# Side-chain changes in a minibinder against a flavodoxin-like protein

The target is a flavodoxin-like domain-containing protein from the PVC group of bacteria. The site is a helical stretch, with nearby loops, that offers both hydrophobic and positively charged side chains.

Target sequence: MKTLVVFYSRTGHTRSVAQRLASRLNADLEELKERADRTGVFGFLKGGRDAIQKRPAVLYPVRKNPADYDMVIIGSPIWAFTICPAVRTYLSNHASSIKRMASFCTHGGGGPSKSYTEAEKLLGKPLAATLALRDKAVKRGECDAAITAFVGTITATPA

The starting minibinder, 65 residues long: QYPAKYFLKIWIEQVKREVEKEYGNLNNKEVAEALKEKLKEDGVKNEEDVEFIKSFIEAYEKFYQ

Backbone model:
């Protein structure tokens, strides 16, 4: 199963999970880069506004073609109860090229919220697997069992 | 669905935590003043963003009246 992990990370939590998944699955990585400055308290506020209003991000060009993969894993921090603008924009641009998709999110404590529903809406079909991780659990290295279960679901699901 | 008031409350509390990382423990009035001062100093260049941030600060102040 040829797998691509596509993710956005502001503070590194989502990147850490993406790297672990790529190692476990021998997957390629695509970290989304956007022009918007998400740093500081004002970056936080604008990020929440953009996520709630479903504003598109201006992404730098991606390097991996999702059509080349059997499975795409989307990783997003949860901003204002949904996927972040970079991930939303990627899905809006590439959904038709994605054969199968799984999703993980990182959050401060509010859970996945509407992220899976929104991702499925943009994809046009159900997610193969989902994983929600608290930022603190990622920081403390306390997510191995959840990651293992998620990997198990992905590898057990036929293409 | 969350009521709009609770949605704003959660966002306000997260902003307070972000301000406190930079300025230390502050009461709610002090947070609003810190945001106003930071907006003057940080050079947020996009006018739409400046207007949004000002609107948020006004909502923050009204929430605690």
């Amino acid at each position: 199963m040829k797998t691509l992990v596509v993710f956005y990370s502001r503070t590194g939590h989502t990147r850490s999970v993406a790297q672990r998944l790529a190692s476990r699955l021998n997957a390629d990585l695509e970290e989304l880069k956007e022009r918007a400055d998400r740093t500081g308290v004002f970056g936080f506020l604008k990020g929440g506004r953009d996520a709630i209003q479903k504003r598109p991000a201006v992404l730098y060009p991606v390097r991996k073609n999702p059509a080349d993969y059997d499975m795409v894993i989307i990783g997003s921090p949860i901003w204002a109860f949904t996927i972040c603008p970079a991930v939303r924009t990627y899905l809006s641009n590439h959904a038709s090229s994605i054969k199968r998709m799984a999703s993980f999110c990182t959050h401060g404590g509010g859970g996945p919220s509407k992220s899976y529903t929104e991702a499925e809406k943009l994809l046009g079909k159900p997610l193969a697997a989902t994983l929600a991780l608290r930022d603190k659990a990622v920081k403390r290295g306390e997510c191995d069992a959840a990651i293992t279960a998620f990997v198990g679901t992905i590898t057990a699901t036929p293409a | 669905q969350y009521p709009a008031k609770y949605f704003l409350k959660i966002w306000i509390e997260q902003v307070k935590r972000e301000v406190e990382k930079e300025y230390g423990n502050l009461n709610n009035k002090e947070v609003a003043e810190a945001l106003k001062e930071k907006l003057k100093e940080d050079g947020v260049k996009n006018e739409e963003d400046v207007e949004f941030i000002k609107s948020f600060i006004e909502a923050y102040e009204k929430f605690y009246q």

The binder meets the site with three helices. Every structure here is predicted, and every binding outcome is computed from those structures rather than measured. Each step changes the reference, meaning the best design so far, which is replaced only when a variant improves on it.

1. Is Leu39Val likely to make the binder stickier? No, likely less sticky. Leu39, in the binder's second helix, rests against the target's Phe42, while the valine variant has no reliable placement. Valine is shorter and less comfortable in a helix, and either could matter.

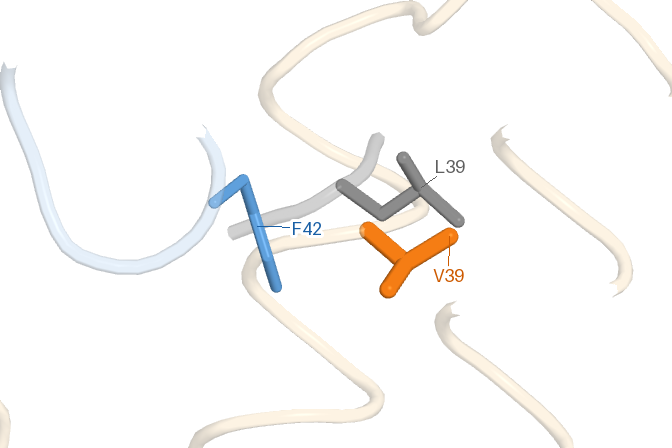
Leu39Val beside the target's Phe42, with the old side chain gray, the new one orange and target residues blue. Each close-up shows one of several predicted models, with close polar atoms joined by dashes; the text counts only contacts that most of the models share.

2. Does Glu48Pro make the binder less effective? Yes, it is predicted to bind far less well. Glu48, in the binder's third helix, forms a salt bridge with the target's Arg55. The variant's position is uncertain, but proline has no charge to offer and may also distort the helix.

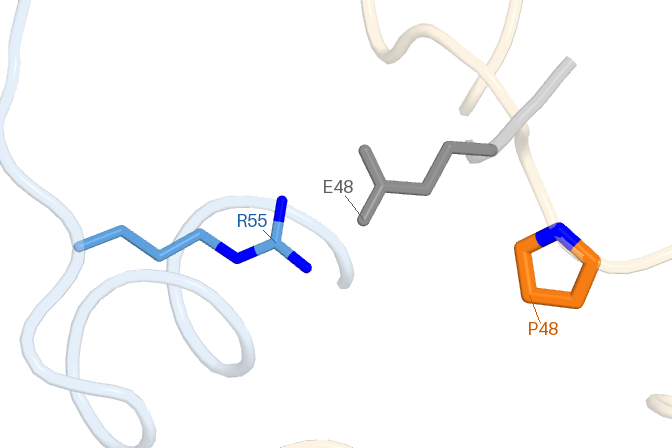
Glu48Pro near the target's Arg55, with the variant laid onto the earlier design's pose.

3. Does Phe52Met match, exceed or fall short of the reference? Its predicted binding falls short. The binder's Phe52, in the third helix, lies against the target's Leu45 and Arg49. With methionine no convincing arrangement emerges, perhaps because a flexible chain replaces a broad, rigid ring poorly.

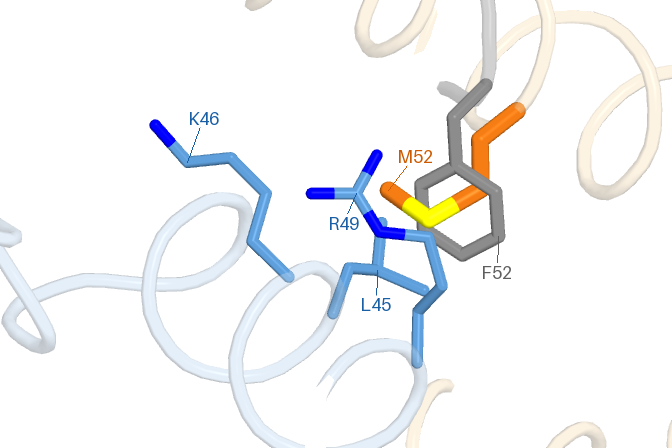
Phe52Met with the target's Leu45, Lys46 and Arg49.

4. How does Leu35Gln affect binding? Very unfavourably, according to the prediction. Leu35, in the binder's second helix, touches the target's Val41, and the glutamine variant cannot be placed with confidence. A polar amide is probably a poor partner for this greasy spot.

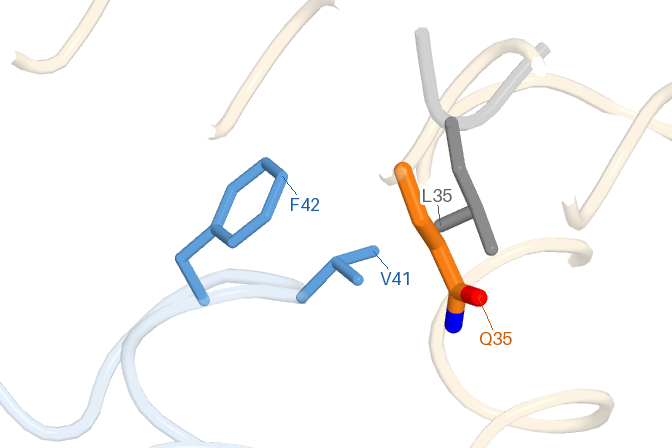
Leu35Gln with the target's Val41 and Phe42.

5. What does Leu35Ala do to affinity? It sharply reduces predicted affinity, again leaving the complex uncertain. Alanine is nonpolar and suits helices, but has little reach toward the target's Val41. Together with glutamine, it suggests that this position needs both bulk and hydrophobicity.

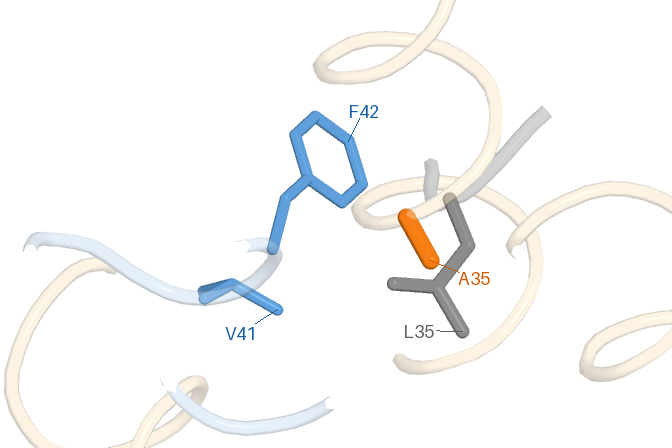
Leu35Ala with the target's Val41 and Phe42.

6. Is Ile10Leu likely to make the binder stickier? No, likely about the same. Both side chains, in the binder's first helix, touch the target's Phe81, as befits two hydrophobic isomers. A salt bridge also appears between the binder's Glu18 and the target's Arg10, without evident benefit. Ile10 stays.

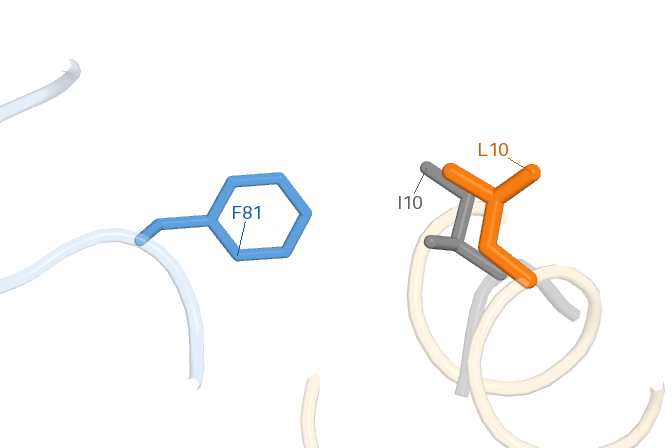
Ile10Leu beside the target's Phe81.

7. Does Phe56Arg make the binder less effective? Yes, predicted binding is much weaker. Phe56, in the binder's third helix, sits against the target's Leu45, whereas the arginine variant finds no dependable fit. Losing the ring and bringing a charge to a hydrophobic patch may both hurt.

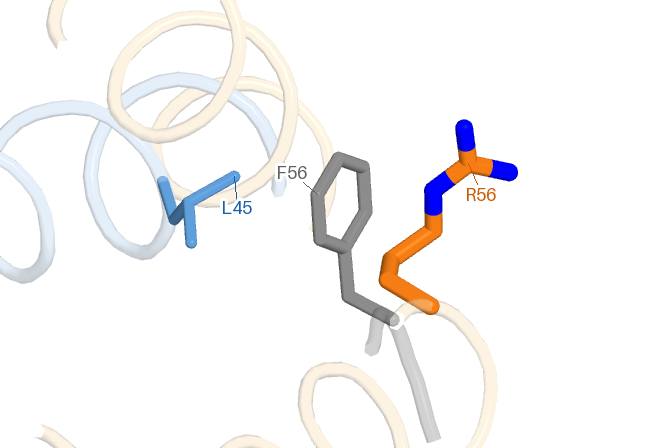
Phe56Arg near the target's Leu45, with the variant laid onto the earlier design's pose.

8. Does Tyr6Ala match, exceed or fall short of the reference? It roughly matches it in predicted binding. Neither residue at this first-helix position keeps steady contact with the target, which may explain the tolerance. The bridge from the binder's Glu18 to the target's Arg10 appears again, and Tyr6 stays.

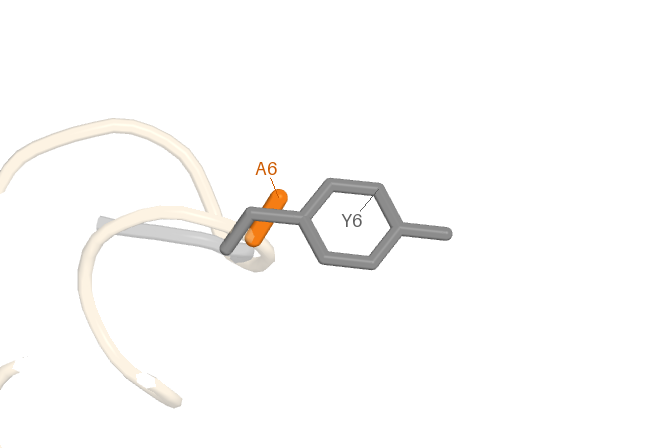
Tyr6Ala, with the old binder laid onto the new pose and no target residue close enough to draw.

9. How does Glu18Phe affect binding? Very favourably: predicted binding improves greatly. Glu18, in the binder's first helix, touches only the target's Val41, while phenylalanine also covers Gly40 and Phe44. A ring plausibly suits this nonpolar surface better than a carboxylate does. The gain comes although the binder's Trp11 loses touch with the target's Arg49, and its Val15 with Phe44. This variant becomes the reference.

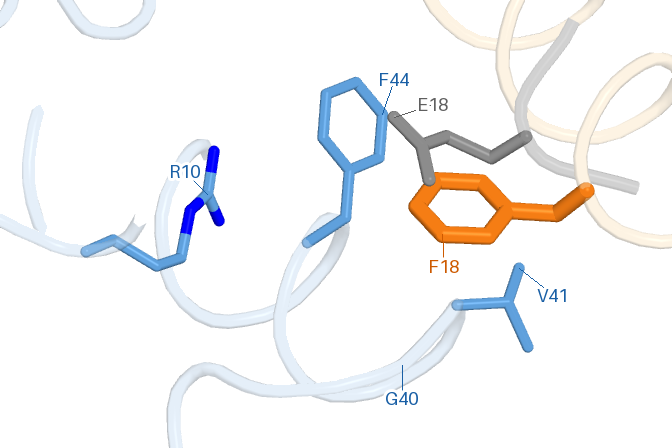
Glu18Phe with the target's Arg10, Gly40, Val41 and Phe44.

10. What does Glu48Asp do to affinity? It leaves predicted affinity about where it was. Aspartate is shorter but keeps the salt bridge with the target's Arg55, suggesting that charge matters more here than exact length. The reference keeps Glu48.

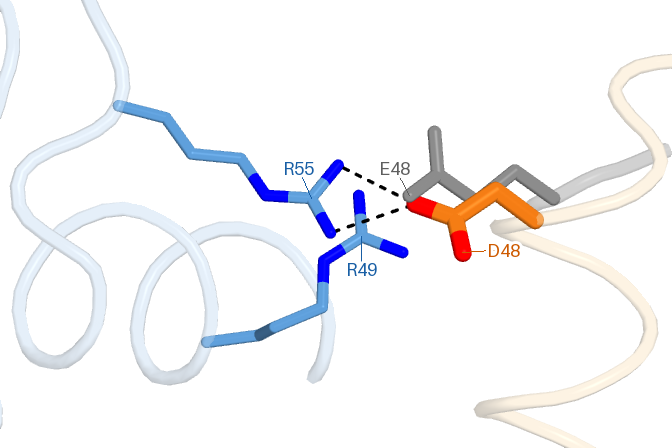
Glu48Asp with the target's Arg49 and Arg55.

11. Is Lys38Ile likely to make the binder stickier? No, likely much less sticky. Lys38, in the binder's second helix, lies across the target's Val41 and Phe42, but isoleucine reaches only Phe42. New contacts, from the binder's Val15 to the target's Phe44 and from its Leu35 to Phe42, do not compensate. Lysine's long hydrocarbon stem may span this patch in a way a branched side chain cannot.

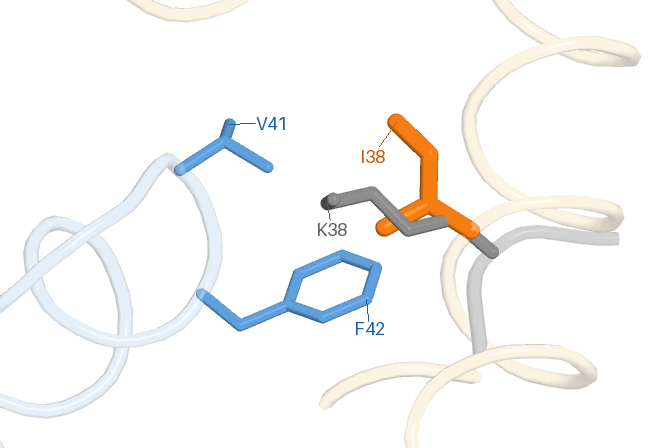
Lys38Ile with the target's Val41 and Phe42.

12. Does Glu48Ile make the binder less effective? Yes, far less in the prediction, which settles on no clear binding arrangement. Isoleucine cannot form the salt bridge with the target's Arg55. Since proline also fares badly and aspartate is tolerated, the negative charge looks like the key feature.

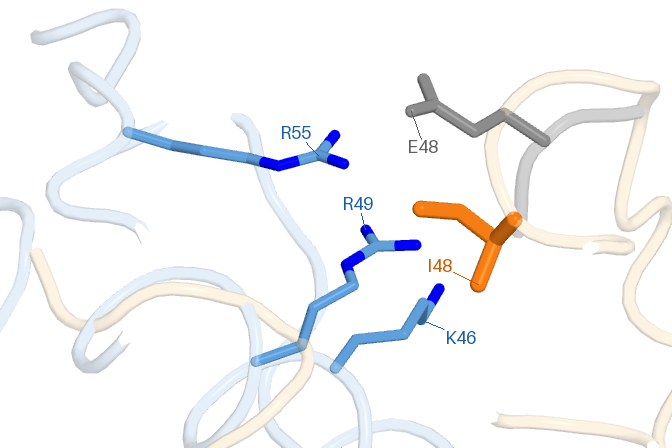
Glu48Ile with the target's Lys46, Arg49 and Arg55, the variant laid onto the earlier design's pose.

13. Does Phe7Leu match, exceed or fall short of the reference? Its predicted binding exceeds it. In the current reference, the binder's first-helix Phe7 touches the target's Ile52, Ala80 and Phe81. Leucine keeps Ala80 and Phe81, and the binder's Trp11 also lets go of Ile52. These losses do not explain a gain, though the smaller side chain may fit more easily. Leu7 is carried forward.

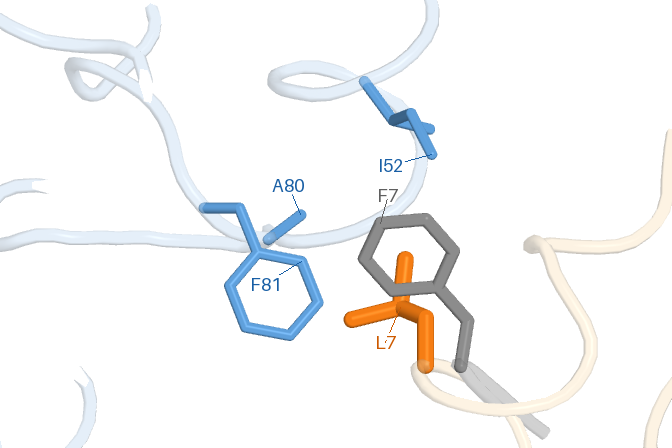
Phe7Leu with the target's Ile52, Ala80 and Phe81.

14. How does Phe56Val affect binding? Predicted binding suffers badly, even though valine still touches the target's Leu45. Elsewhere, the binder's Trp11 regains the target's Arg49 and its Leu7 loses Ala80. Taken with the arginine result, this suggests that position 56 needs a large hydrophobic side chain, perhaps to support the binder's own core too.

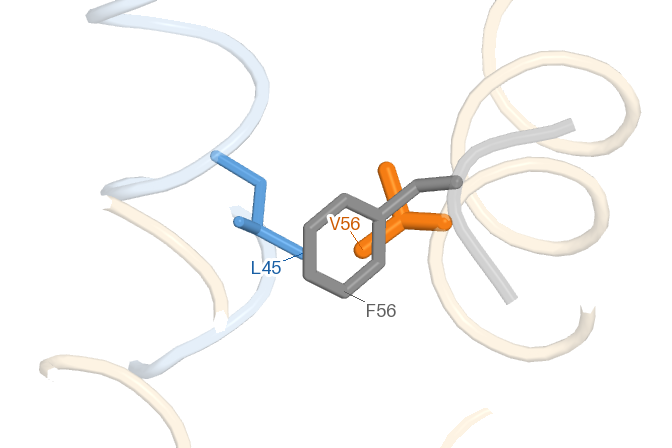
Phe56Val beside the target's Leu45.

15. What does Tyr2Met do to affinity? It raises predicted affinity. Tyr2, in a loop at the binder's N-terminus, touches the target's Phe81 in the starting design but has no steady contact in the current reference. Methionine has none either, so the contacts leave this gain unexplained. Met2 joins the reference.

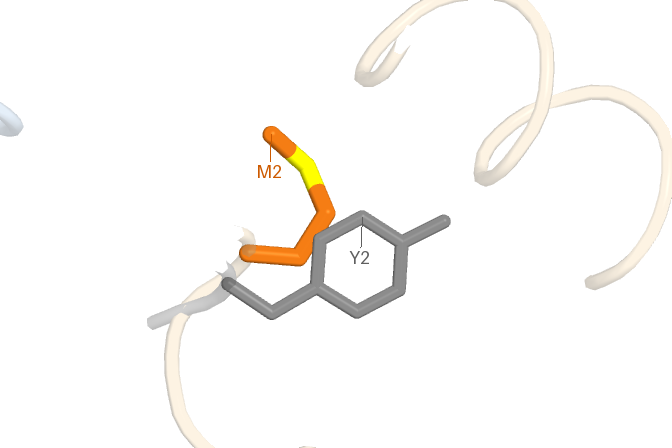
Tyr2Met, with no target residue close enough to draw.

16. Is Trp11Tyr likely to make the binder stickier? No, likely less sticky. Trp11, in the binder's first helix, covers the target's Phe44, Leu45 and Gly48, while tyrosine misses Leu45. The binder's Ile10 picks up the target's Phe81 and its Phe52 picks up Lys46, but tryptophan's wider ring system seems to be worth more.

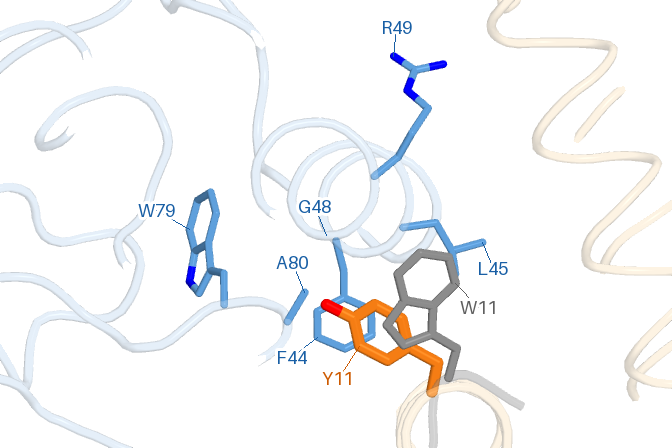
Trp11Tyr among target residues including Phe44, Leu45 and Gly48.

17. Does Leu7Phe make the binder less effective? Yes, predicted binding weakens. The binder's Leu7 now touches the target's Ile52, Ala80 and Phe81, and restoring phenylalanine drops Ala80. Because Phe7 does reach Ala80 in an earlier reference, that contact is an incomplete explanation. Still, leucine is favoured with either Tyr2 or Met2, and it stays.

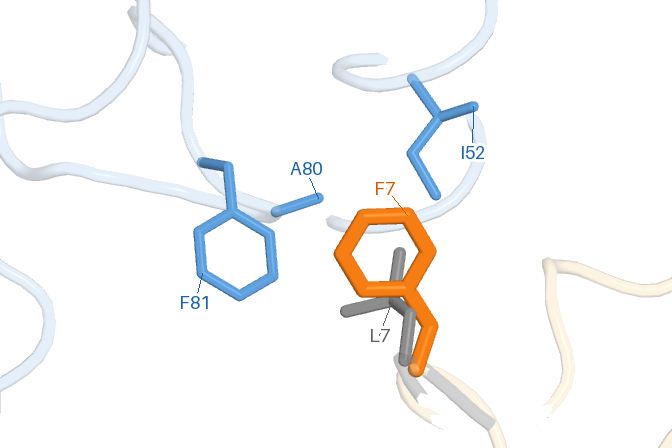
Leu7Phe with the target's Ile52, Ala80 and Phe81.

The best design overall carries Glu18Phe, Phe7Leu and Tyr2Met. It has a confidently modelled interface and is predicted to bind far better than the starting design.

Final sequence: QMPAKYLLKIWIEQVKRFVEKEYGNLNNKEVAEALKEKLKEDGVKNEEDVEFIKSFIEAYEKFYQ

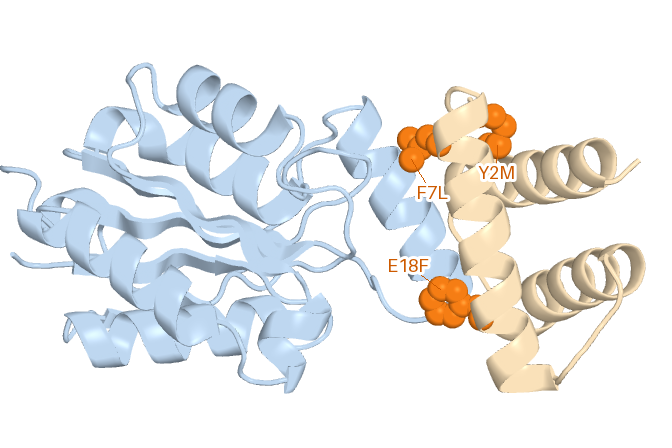
The final complex, with the target pale blue, the binder pale orange and side chains that differ from the start as orange spheres.

For this target, the predictions favour generous hydrophobic cover over its Val41, Phe42, Phe44 and Leu45. On the binder, that means large rings at Trp11, Phe18, Phe52 and Phe56, full-length leucines at 35 and 39, and the long reach of Lys38. Near the target's Ala80 and Phe81, leucine is preferred to phenylalanine at binder position 7. Methionine is preferred to tyrosine at position 2, for reasons that remain unclear.

They also favour an acid, either glutamate or aspartate, at binder position 48 opposite the target's Arg55. The binder's Asp49 pairs with the target's Lys46 and Arg49, though no step tests its importance. Binder positions 6 and 10 tolerate the changes tried. The things to avoid are removing the charge at 48, shrinking the side chains over the central hydrophobic patch, putting polar groups at 35 or 56, and assuming that a greasier residue will improve on Lys38.